# Minibinder design against a macrophage migration inhibitory factor family protein

The target is a macrophage migration inhibitory factor family protein from Mesangiospermae.

Target sequence: MPCLNISTNVNLDGVNTSAILSEASSQVAKIIKKPESYVMIVLKGSVPISFGGTEEPAAYGELVSIGGLSSDVNKKLSSAISTILLSKLSVPKSRFFLKFYDVQRSHLGWNGSTF

Starting binder sequence: DEYEEEIEEMIRKAMKQGKKVAKLAKKFSPELANKLKKLLEELQKAADGEKRMEIMNKMMELLEAILEEAEESESFGELREAAEEMLEQLEEII

Folding the sequences together gives this model.
């Protein structure tokens, strides 16, 4: 059950957010090797962000998954997501952080319970 | 695609392991073995992702019950090992 939560200071008005969500969902599913129907993507725009003392375009992401994470997988996820954010939102890869959370089944709620 | 085929292969592998667990569980608990066998039949027929998720989650709950009941048994070491492997396989999918 991968969940990717992205915050950016970029204003999403007029942006094709459906395209961003779809591409991110497909890449997360493919790279982690989990069914895409089990992937959640959250995208938040116009969030105040400072990095390096400036408010230039930036983003912060968190990826939660019940297993399927490793050094190699995480590098591929960071590359794929940063490429989407650069292409669609003009966020430089150097101004994007992605934090990974490998969680136990009991630490993720779903369907009124846990996994 | 190759990715989608890989997911289906993971599900088939878990189902094969599930048949092994059901066979081993017959002597331990015919009730638990029958419940697992029924869930395997339901998973075989399910095409919808949400339905598959519900069935696999029920399987994991059942496997945890098997492991808890067989925790201290020397006679059912093979059952415990098979159930642990199936749990790992299902977790890889969800």
């Amino acid at each position: 059950m991968p969940c990717l939560n992205i915050s950016t200071n970029v204003n999403l008005d007029g942006v094709n957010t459906s395209a961003i969500l779809s591409e991110a969902s497909s890449q997360v599913a493919k790279i982690i090797k989990k069914p895409e129907s089990y992937v959640m993507i959250v995208l938040k725009g116009s969030v105040p962000i400072s990095f390096g003392g400036t408010e230039e375009p930036a983003a912060y992401g968190e990826l939660v998954s019940i297993g399927g994470l490793s050094s190699d997988v995480n590098k591929k996820l960071s590359s794929a997501i940063s490429t989407i954010l650069l292409s669609k939102l003009s966020v430089p890869k150097s101004r994007f952080f992605l934090k990974f959370y490998d969680v136990q089944r009991s630490h993720l709620g779903w369907n009124g319970s846990t996994f | 695609d190759e990715y989608e085929e890989e997911i289906e292969e993971m599900i088939r592998k878990a189902m094969k392991q599930g048949k092994k667990v059901a066979k081993l569980a017959k002597k331990f608990s015919p009730e638990l073995a029958n419940k697992l066998k029924k869930l395997l039949e339901e998973l075989q027929k399910a095409a919808d992702g949400e339905k598959r998720m519900e069935i696999m989650n029920k399987m994991m709950e059942l496997l945890e019950a098997i492991l808890e009941e067989a925790e201290e048994s020397e006679s059912f070491g093979e059952l415990r090992e098979a159930a642990e492997e199936m749990l790992e396989q299902l977790e890889e999918i969800i």

All structures and outcomes described here are computed predictions, not experimental results.

## M60E and I94V

M60E with I94V presumably makes the binder inferior at binding to the reference, the best design so far, which is initially the starting sequence. In the reference, M60 on helix 3 lies against target R105, while the C-terminal I94 rests on target F115 and forms a backbone-to-backbone hydrogen bond with target M1. The candidate cannot be placed reliably on the target. Both mutations remove hydrophobic surface, a possible cause, and neither is kept.

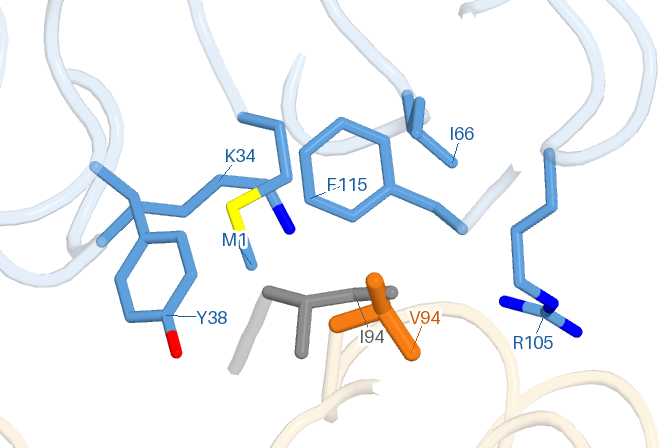
I94V near target M1, K34, Y38, I66, R105 and F115, with the old side chain gray, the new one orange and target residues blue. Only one of the repeated predictions is pictured each time, with dashes for its possible hydrogen bonds; the discussion ignores those that don't recur across predictions.

## M10K and L87I

Carrying M10K and L87I, the binder is predicted to be essentially unchanged in binding. On helix 1, M10 only grazes target K33, whereas the lysine hydrogen-bonds to its backbone. On helix 4, leucine and isoleucine at 87 both just brush target R105. The new bond brings no evident benefit, perhaps because it puts like charges close together. The reference stays.

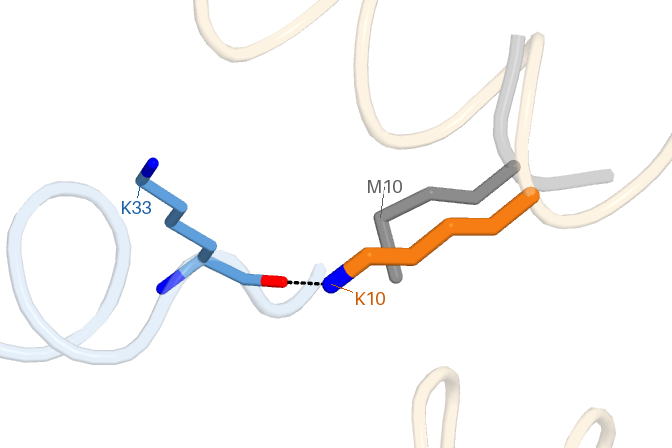
M10K beside target K33.

## L87I

Taken alone, L87I is a predicted non-event for binding. Either isomer makes only marginal contact with target R105, so moving the side chain's branch point probably matters little. L87 is retained.

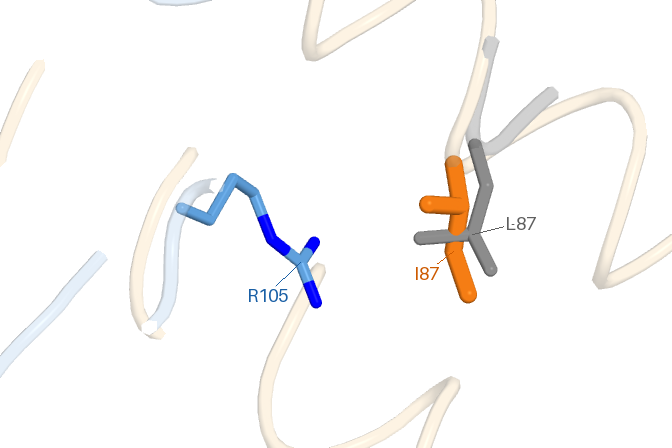
L87I beside target R105.

## M53I, E64T and E91R

For the M53I, E64T and E91R candidate, we'd expect weaker binding than the reference's. Binder M53, on helix 3, nestles among target M1, Y38, W110 and F115. Binder E64 (helix 3) and E91 (helix 4) each form a salt bridge with target R105.

No dependable complex emerges. Removing both acids and bringing an arginine up to R105 is a plausible cause, though the branched isoleucine may contribute too. All three mutations are dropped.

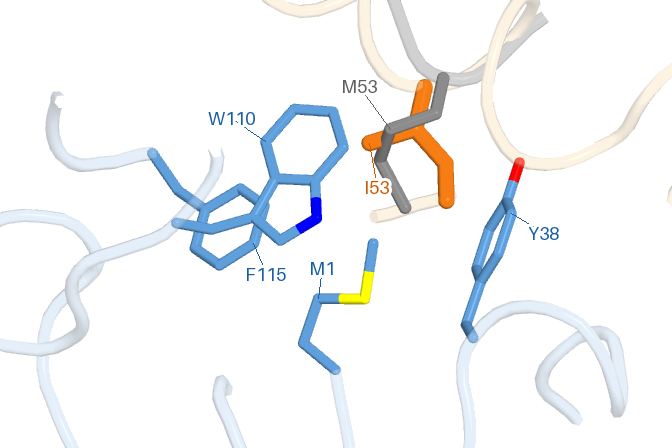
M53I among target M1, Y38, W110 and F115.

## E6F, E54K and I93Y

Consider E6F, E54K and I93Y together: predicted affinity is lowered. In the reference, E6 on helix 1 forms a salt bridge with target K33. E54 (helix 3) skims target W110, and I93 (helix 4) skims target K34, P35 and Y38. The candidate's placement is uncertain, so lost negative charge and added aromatic bulk are only possible explanations. It is set aside.

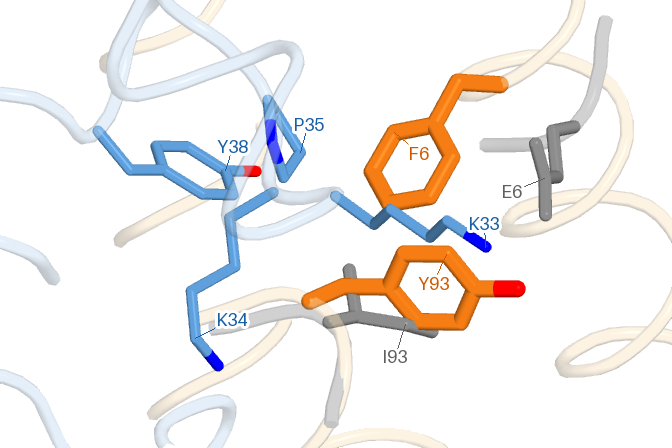
E6F and I93Y near target K33, K34, P35 and Y38.

## I94F

With I94F, modelled binding drops. The binder's terminal isoleucine sits against target F115 while its backbone bonds to target M1; with phenylalanine, no reliable binding arrangement is found. Since this mutation comes alone, the position itself appears sensitive, perhaps because a rigid ring does not fit where isoleucine does. I94 stays.

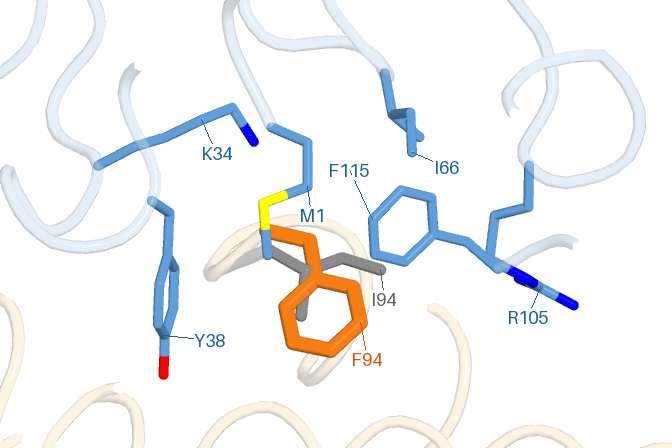
I94F with target M1, K34, Y38, I66, R105 and F115.

## E6K and E64F

In terms of binding, E6K with E64F presumably leaves the binder inferior to the reference. The original glutamates pair with target K33 and R105, respectively. Neither replacement can form those salt bridges, and the lysine could repel K33. The complex is too uncertain to show which change matters more, and both are discarded.

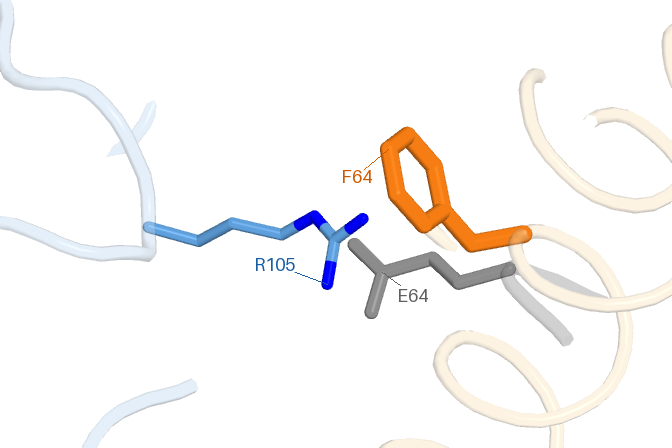
E64F beside target R105.

## N57Q

Carrying N57Q, the binder is improved in predicted binding. On helix 3, N57 is only in glancing contact with target W110, T114 and F115. Glutamine, one methylene longer, hydrogen-bonds to target N111 and the backbone of W110 and T114, and lies against W110 and F115. Binder M60 also shifts from target R105 to F115.

The extra reach seems to let the amide engage the target's C-terminal loop. This candidate becomes the reference.

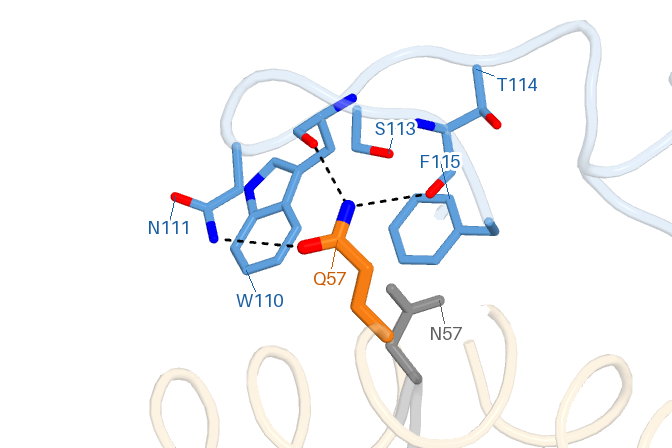
N57Q with target W110, N111, S113, T114 and F115.

## Y3L and M53A

Y3L with M53A comes out as a predicted gain for binding. On helix 1, Y3 contacts target A29 and K30, while leucine contacts A29 and K33. Alanine at 53 gives up methionine's reach to target M1 and F115, but still meets Y38 and W110, and its backbone hydrogen-bonds to Y38. The salt bridge from binder E6 to target K33 disappears.

Smaller side chains may let the helices seat more closely, though neither mutation can be credited separately. Both carry forward.

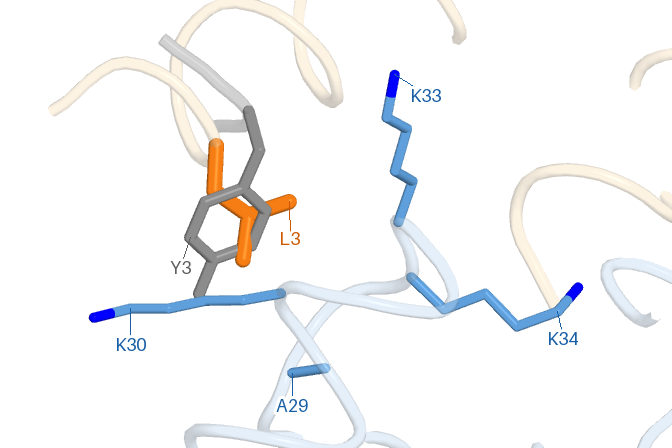
Y3L near target A29, K30, K33 and K34.

## E61V

For E61V, we'd expect binding on par with the reference's. E61 on helix 3 hydrogen-bonds to target S113, whereas valine makes no lasting contact with the target. That bond apparently contributes little, as often happens where water competes for the same groups. The mutation is not adopted.

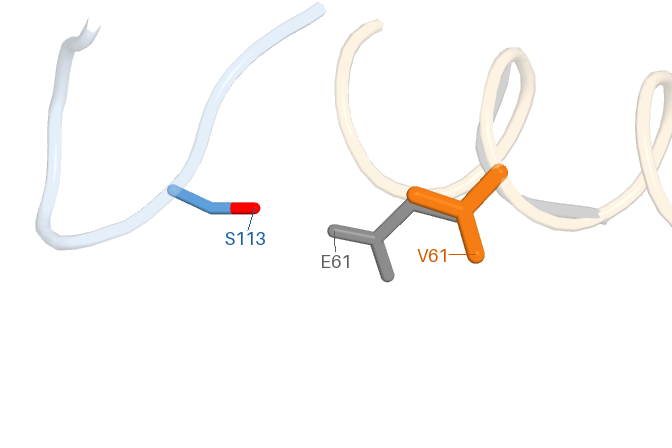
E61V beside target S113.

## Q57I

Consider Q57I: relative to the reference, computed affinity is lowered. Isoleucine still touches target W110 and F115 but cannot make glutamine's hydrogen bonds to W110, N111 and T114. Binder M60, L87 and E91 also lose their packing against target F115, R105 and I66, respectively. Hydrophobic contact alone seems insufficient here, and Q57 stays.

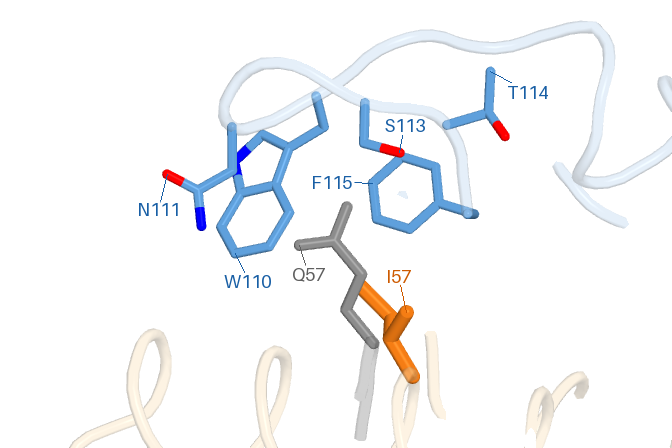
Q57I with target W110, N111, S113, T114 and F115.

## G49P and E61Q

With G49P and E61Q, binding rises in the prediction. Proline at 49, early in helix 3, preserves glycine's backbone hydrogen bond to target Y38 and adds contact with S37. Glutamine at 61 keeps the bond to target S113 and adds one to the backbone of T114.

Proline may steady the start of the helix, and an amide can donate hydrogen bonds where a carboxylate cannot. Either could be responsible, and both enter the reference.

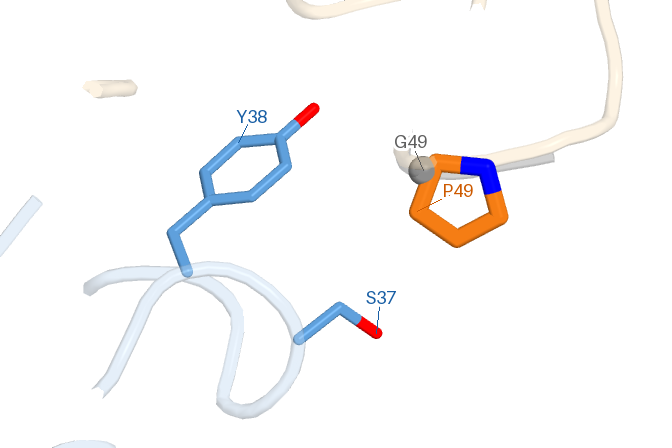
G49P beside target S37 and Y38.

## E6M and K35R

E6M with K35R presumably leaves the binder on par with the reference in binding. Binder E6 now only brushes target K33, and methionine lies more fully against it, to no evident advantage. Binder position 35, on helix 2, has no persistent target contact as lysine or arginine. Neither mutation is kept.

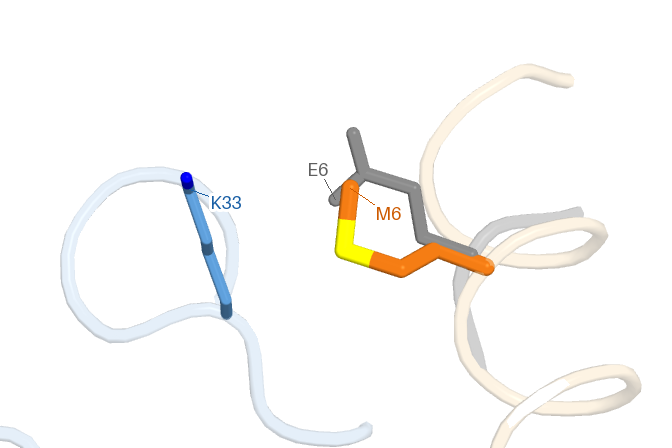
E6M beside target K33.

## Q57M and E91Y

Carrying Q57M and E91Y, the binder is severely impaired in predicted binding. Methionine lies against target W110, T114 and F115 without any of glutamine's hydrogen bonds. Tyrosine at 91 retains the backbone bond to target K34 and contact with I66 and R105, but forfeits the R105 salt bridge. Binder L87 also loses its packing against R105.

Nonpolar contact apparently cannot replace these polar interactions, although each mutation's share is unknown. The reference stands.

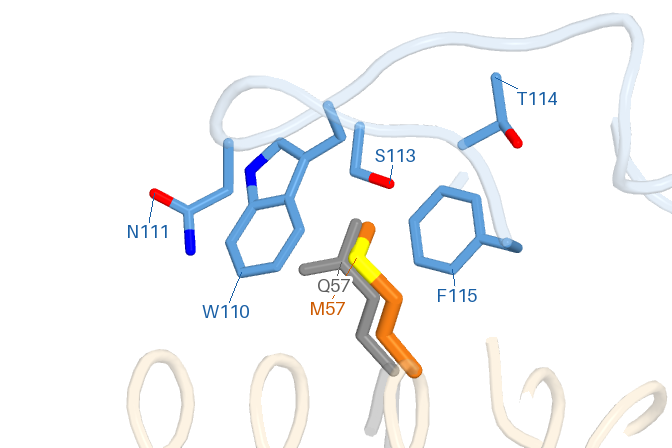
Q57M with target W110, N111, S113, T114 and F115.

## Q61M, E64D and I93W

Together, Q61M, E64D and I93W amount to a large predicted loss for binding. Methionine at 61 gives up the hydrogen bonds to target S113 and T114, and merely grazes S113. Aspartate at 64 keeps the salt bridge to target R105, and tryptophan at 93 rests on target P35 as isoleucine does.

On helix 1, binder L3 loses its hold on target A29 and K33, and I7 on target K34. The bulky tryptophan may push that helix away, but it is not tested alone. The candidate is dropped.

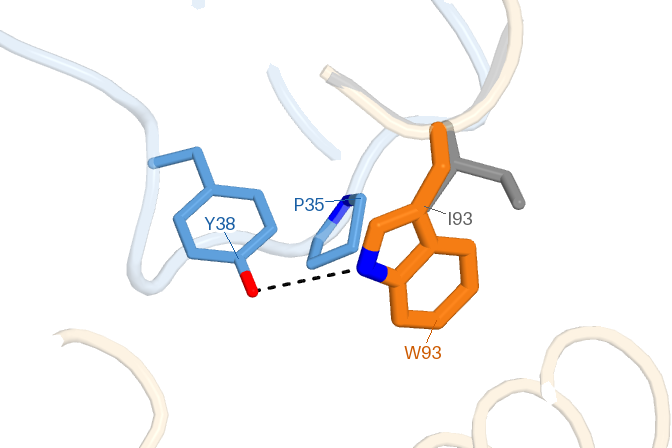
I93W near target P35 and Y38.

## A53I and I93M

For A53I with I93M, we'd expect much weaker binding than the reference's. Isoleucine at 53 adds target M1 and F115 to alanine's contacts with Y38 and W110, and binder P49 gains contact with Y38. Methionine at 93, however, trades firm contact with target P35 for light touches on K34, P35 and Y38, while binder I7 loses its packing against K34.

Crowding at 53 or a looser fit at 93 could outweigh the added contacts. Neither mutation is retained.

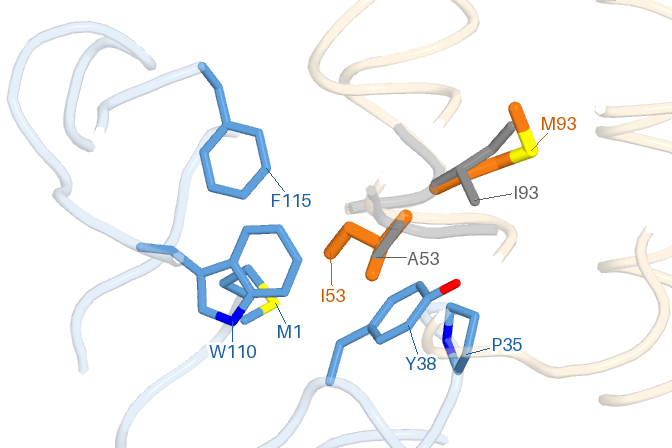
A53I and I93M among target M1, P35, Y38, W110 and F115.

## Q57H and M60L

Consider Q57H with M60L: predicted affinity is sharply lowered. Histidine keeps contact with target W110 and F115 and the bond to the T114 backbone, but misses those to W110 and N111. Leucine at 60 meets target R105 instead of F115. Binder Q61 loses its bond to target S113, and L87 its packing against R105.

The ring probably cannot reproduce glutamine's bonding geometry, though leucine may share the blame. The reference is unchanged.

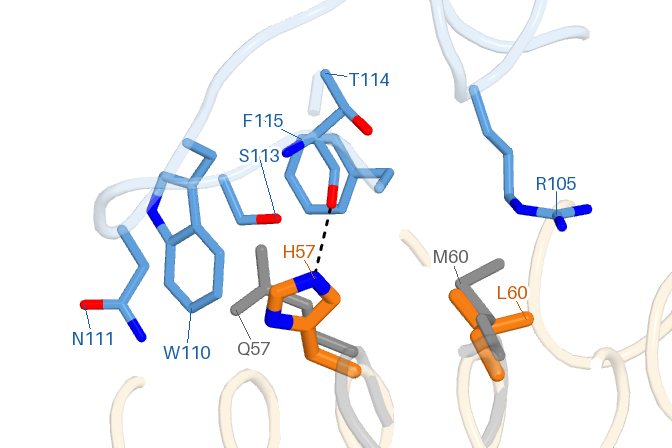
Q57H and M60L with target R105, W110, N111, S113, T114 and F115.

## V21T, E50M and E64D

With V21T, E50M and E64D, modelled binding rises. On helix 3, E50 only skims target W110, whereas methionine settles against S37 and Y38; binder P49 gains contact with Y38 too. Aspartate at 64 preserves the salt bridge to target R105. Position 21, on helix 1, makes no sustained target contact either way.

Better hydrophobic cover for Y38 is the most visible explanation, though no candidate isolates it. All three mutations carry forward.

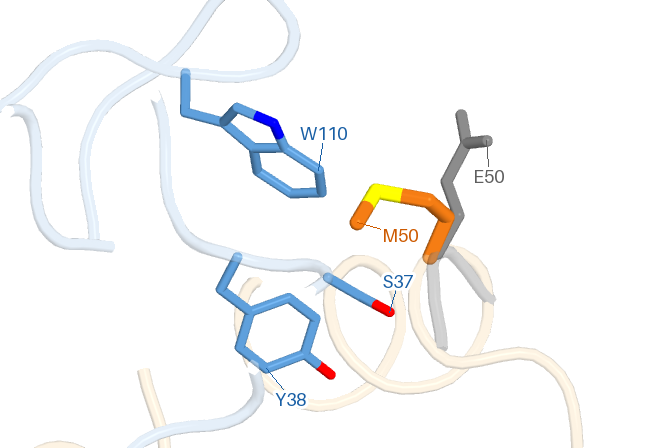
E50M near target S37, Y38 and W110.

## A53Y, M60V and I94D

A53Y, M60V and I94D together presumably make the binder far inferior to the reference in binding. Binder A53 fits against target Y38 and W110, while M60 and I94 both meet target F115. The candidate has no trustworthy placement. Tyrosine may crowd the site, valine may fall short, and aspartate puts charge at a hydrophobic contact. None is kept.

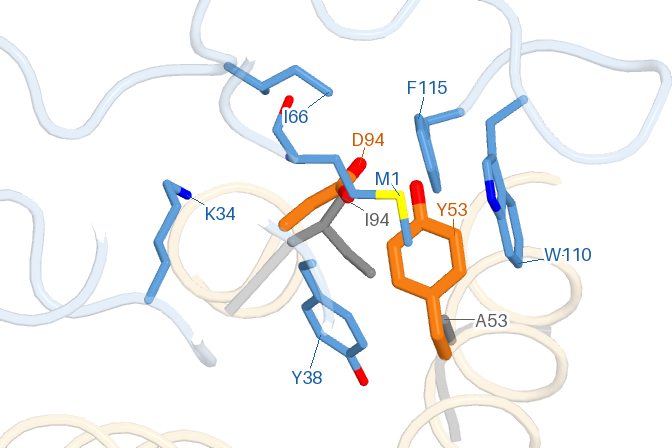
I94D and A53Y laid onto the reference's pose, with target M1, K34, Y38, I66, W110 and F115.

## The resulting design

The best design carries Y3L, V21T, G49P, E50M, M53A, N57Q, E61Q and E64D. It is predicted to bind far better than the starting binder, with a confidently modelled interface.

Final binder sequence: DELEEEIEEMIRKAMKQGKKTAKLAKKFSPELANKLKKLLEELQKAADPMKRAEIMQKMMQLLDAILEEAEESESFGELREAAEEMLEQLEEII

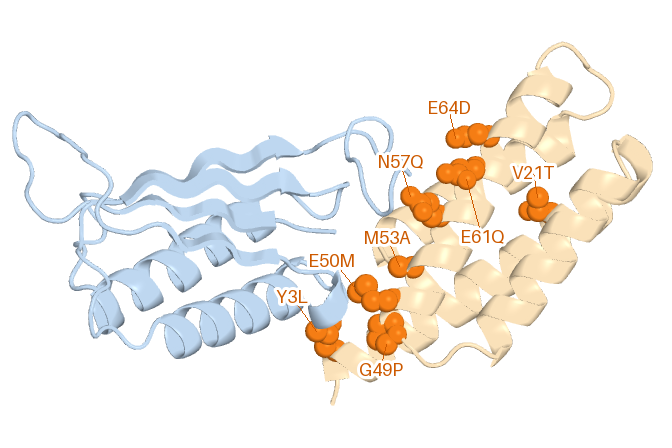
The whole final complex, with the target pale blue, the binder pale orange and side chains that differ from the start as orange spheres.

## What this target wants from a binder

The predictions favor glutamine at binder position 57, long and polar enough to bond with target W110, N111 and T114. Nearby, M60 covers target F115 and Q61 bonds to target S113. Around target S37, Y38 and W110, the favored combination is P49, M50 and a small A53, with M56 also against Y38.

Acids at binder 64 and 91 suit target R105, and either glutamate or aspartate forms the bridge at 64. Aliphatic L3 and I7 cover target A29 and K33 through P35. The backbones of binder E91 and E92 bond to target K34, and I94 holds target M1 and F115.

The predictions argue against losing the amide at 57 or putting phenylalanine at 94. Less certainly, because these mutations come in combinations, they disfavor other replacements of I94, changes to I93 or M60, branched or aromatic residues at 53, and removal of the acids facing R105.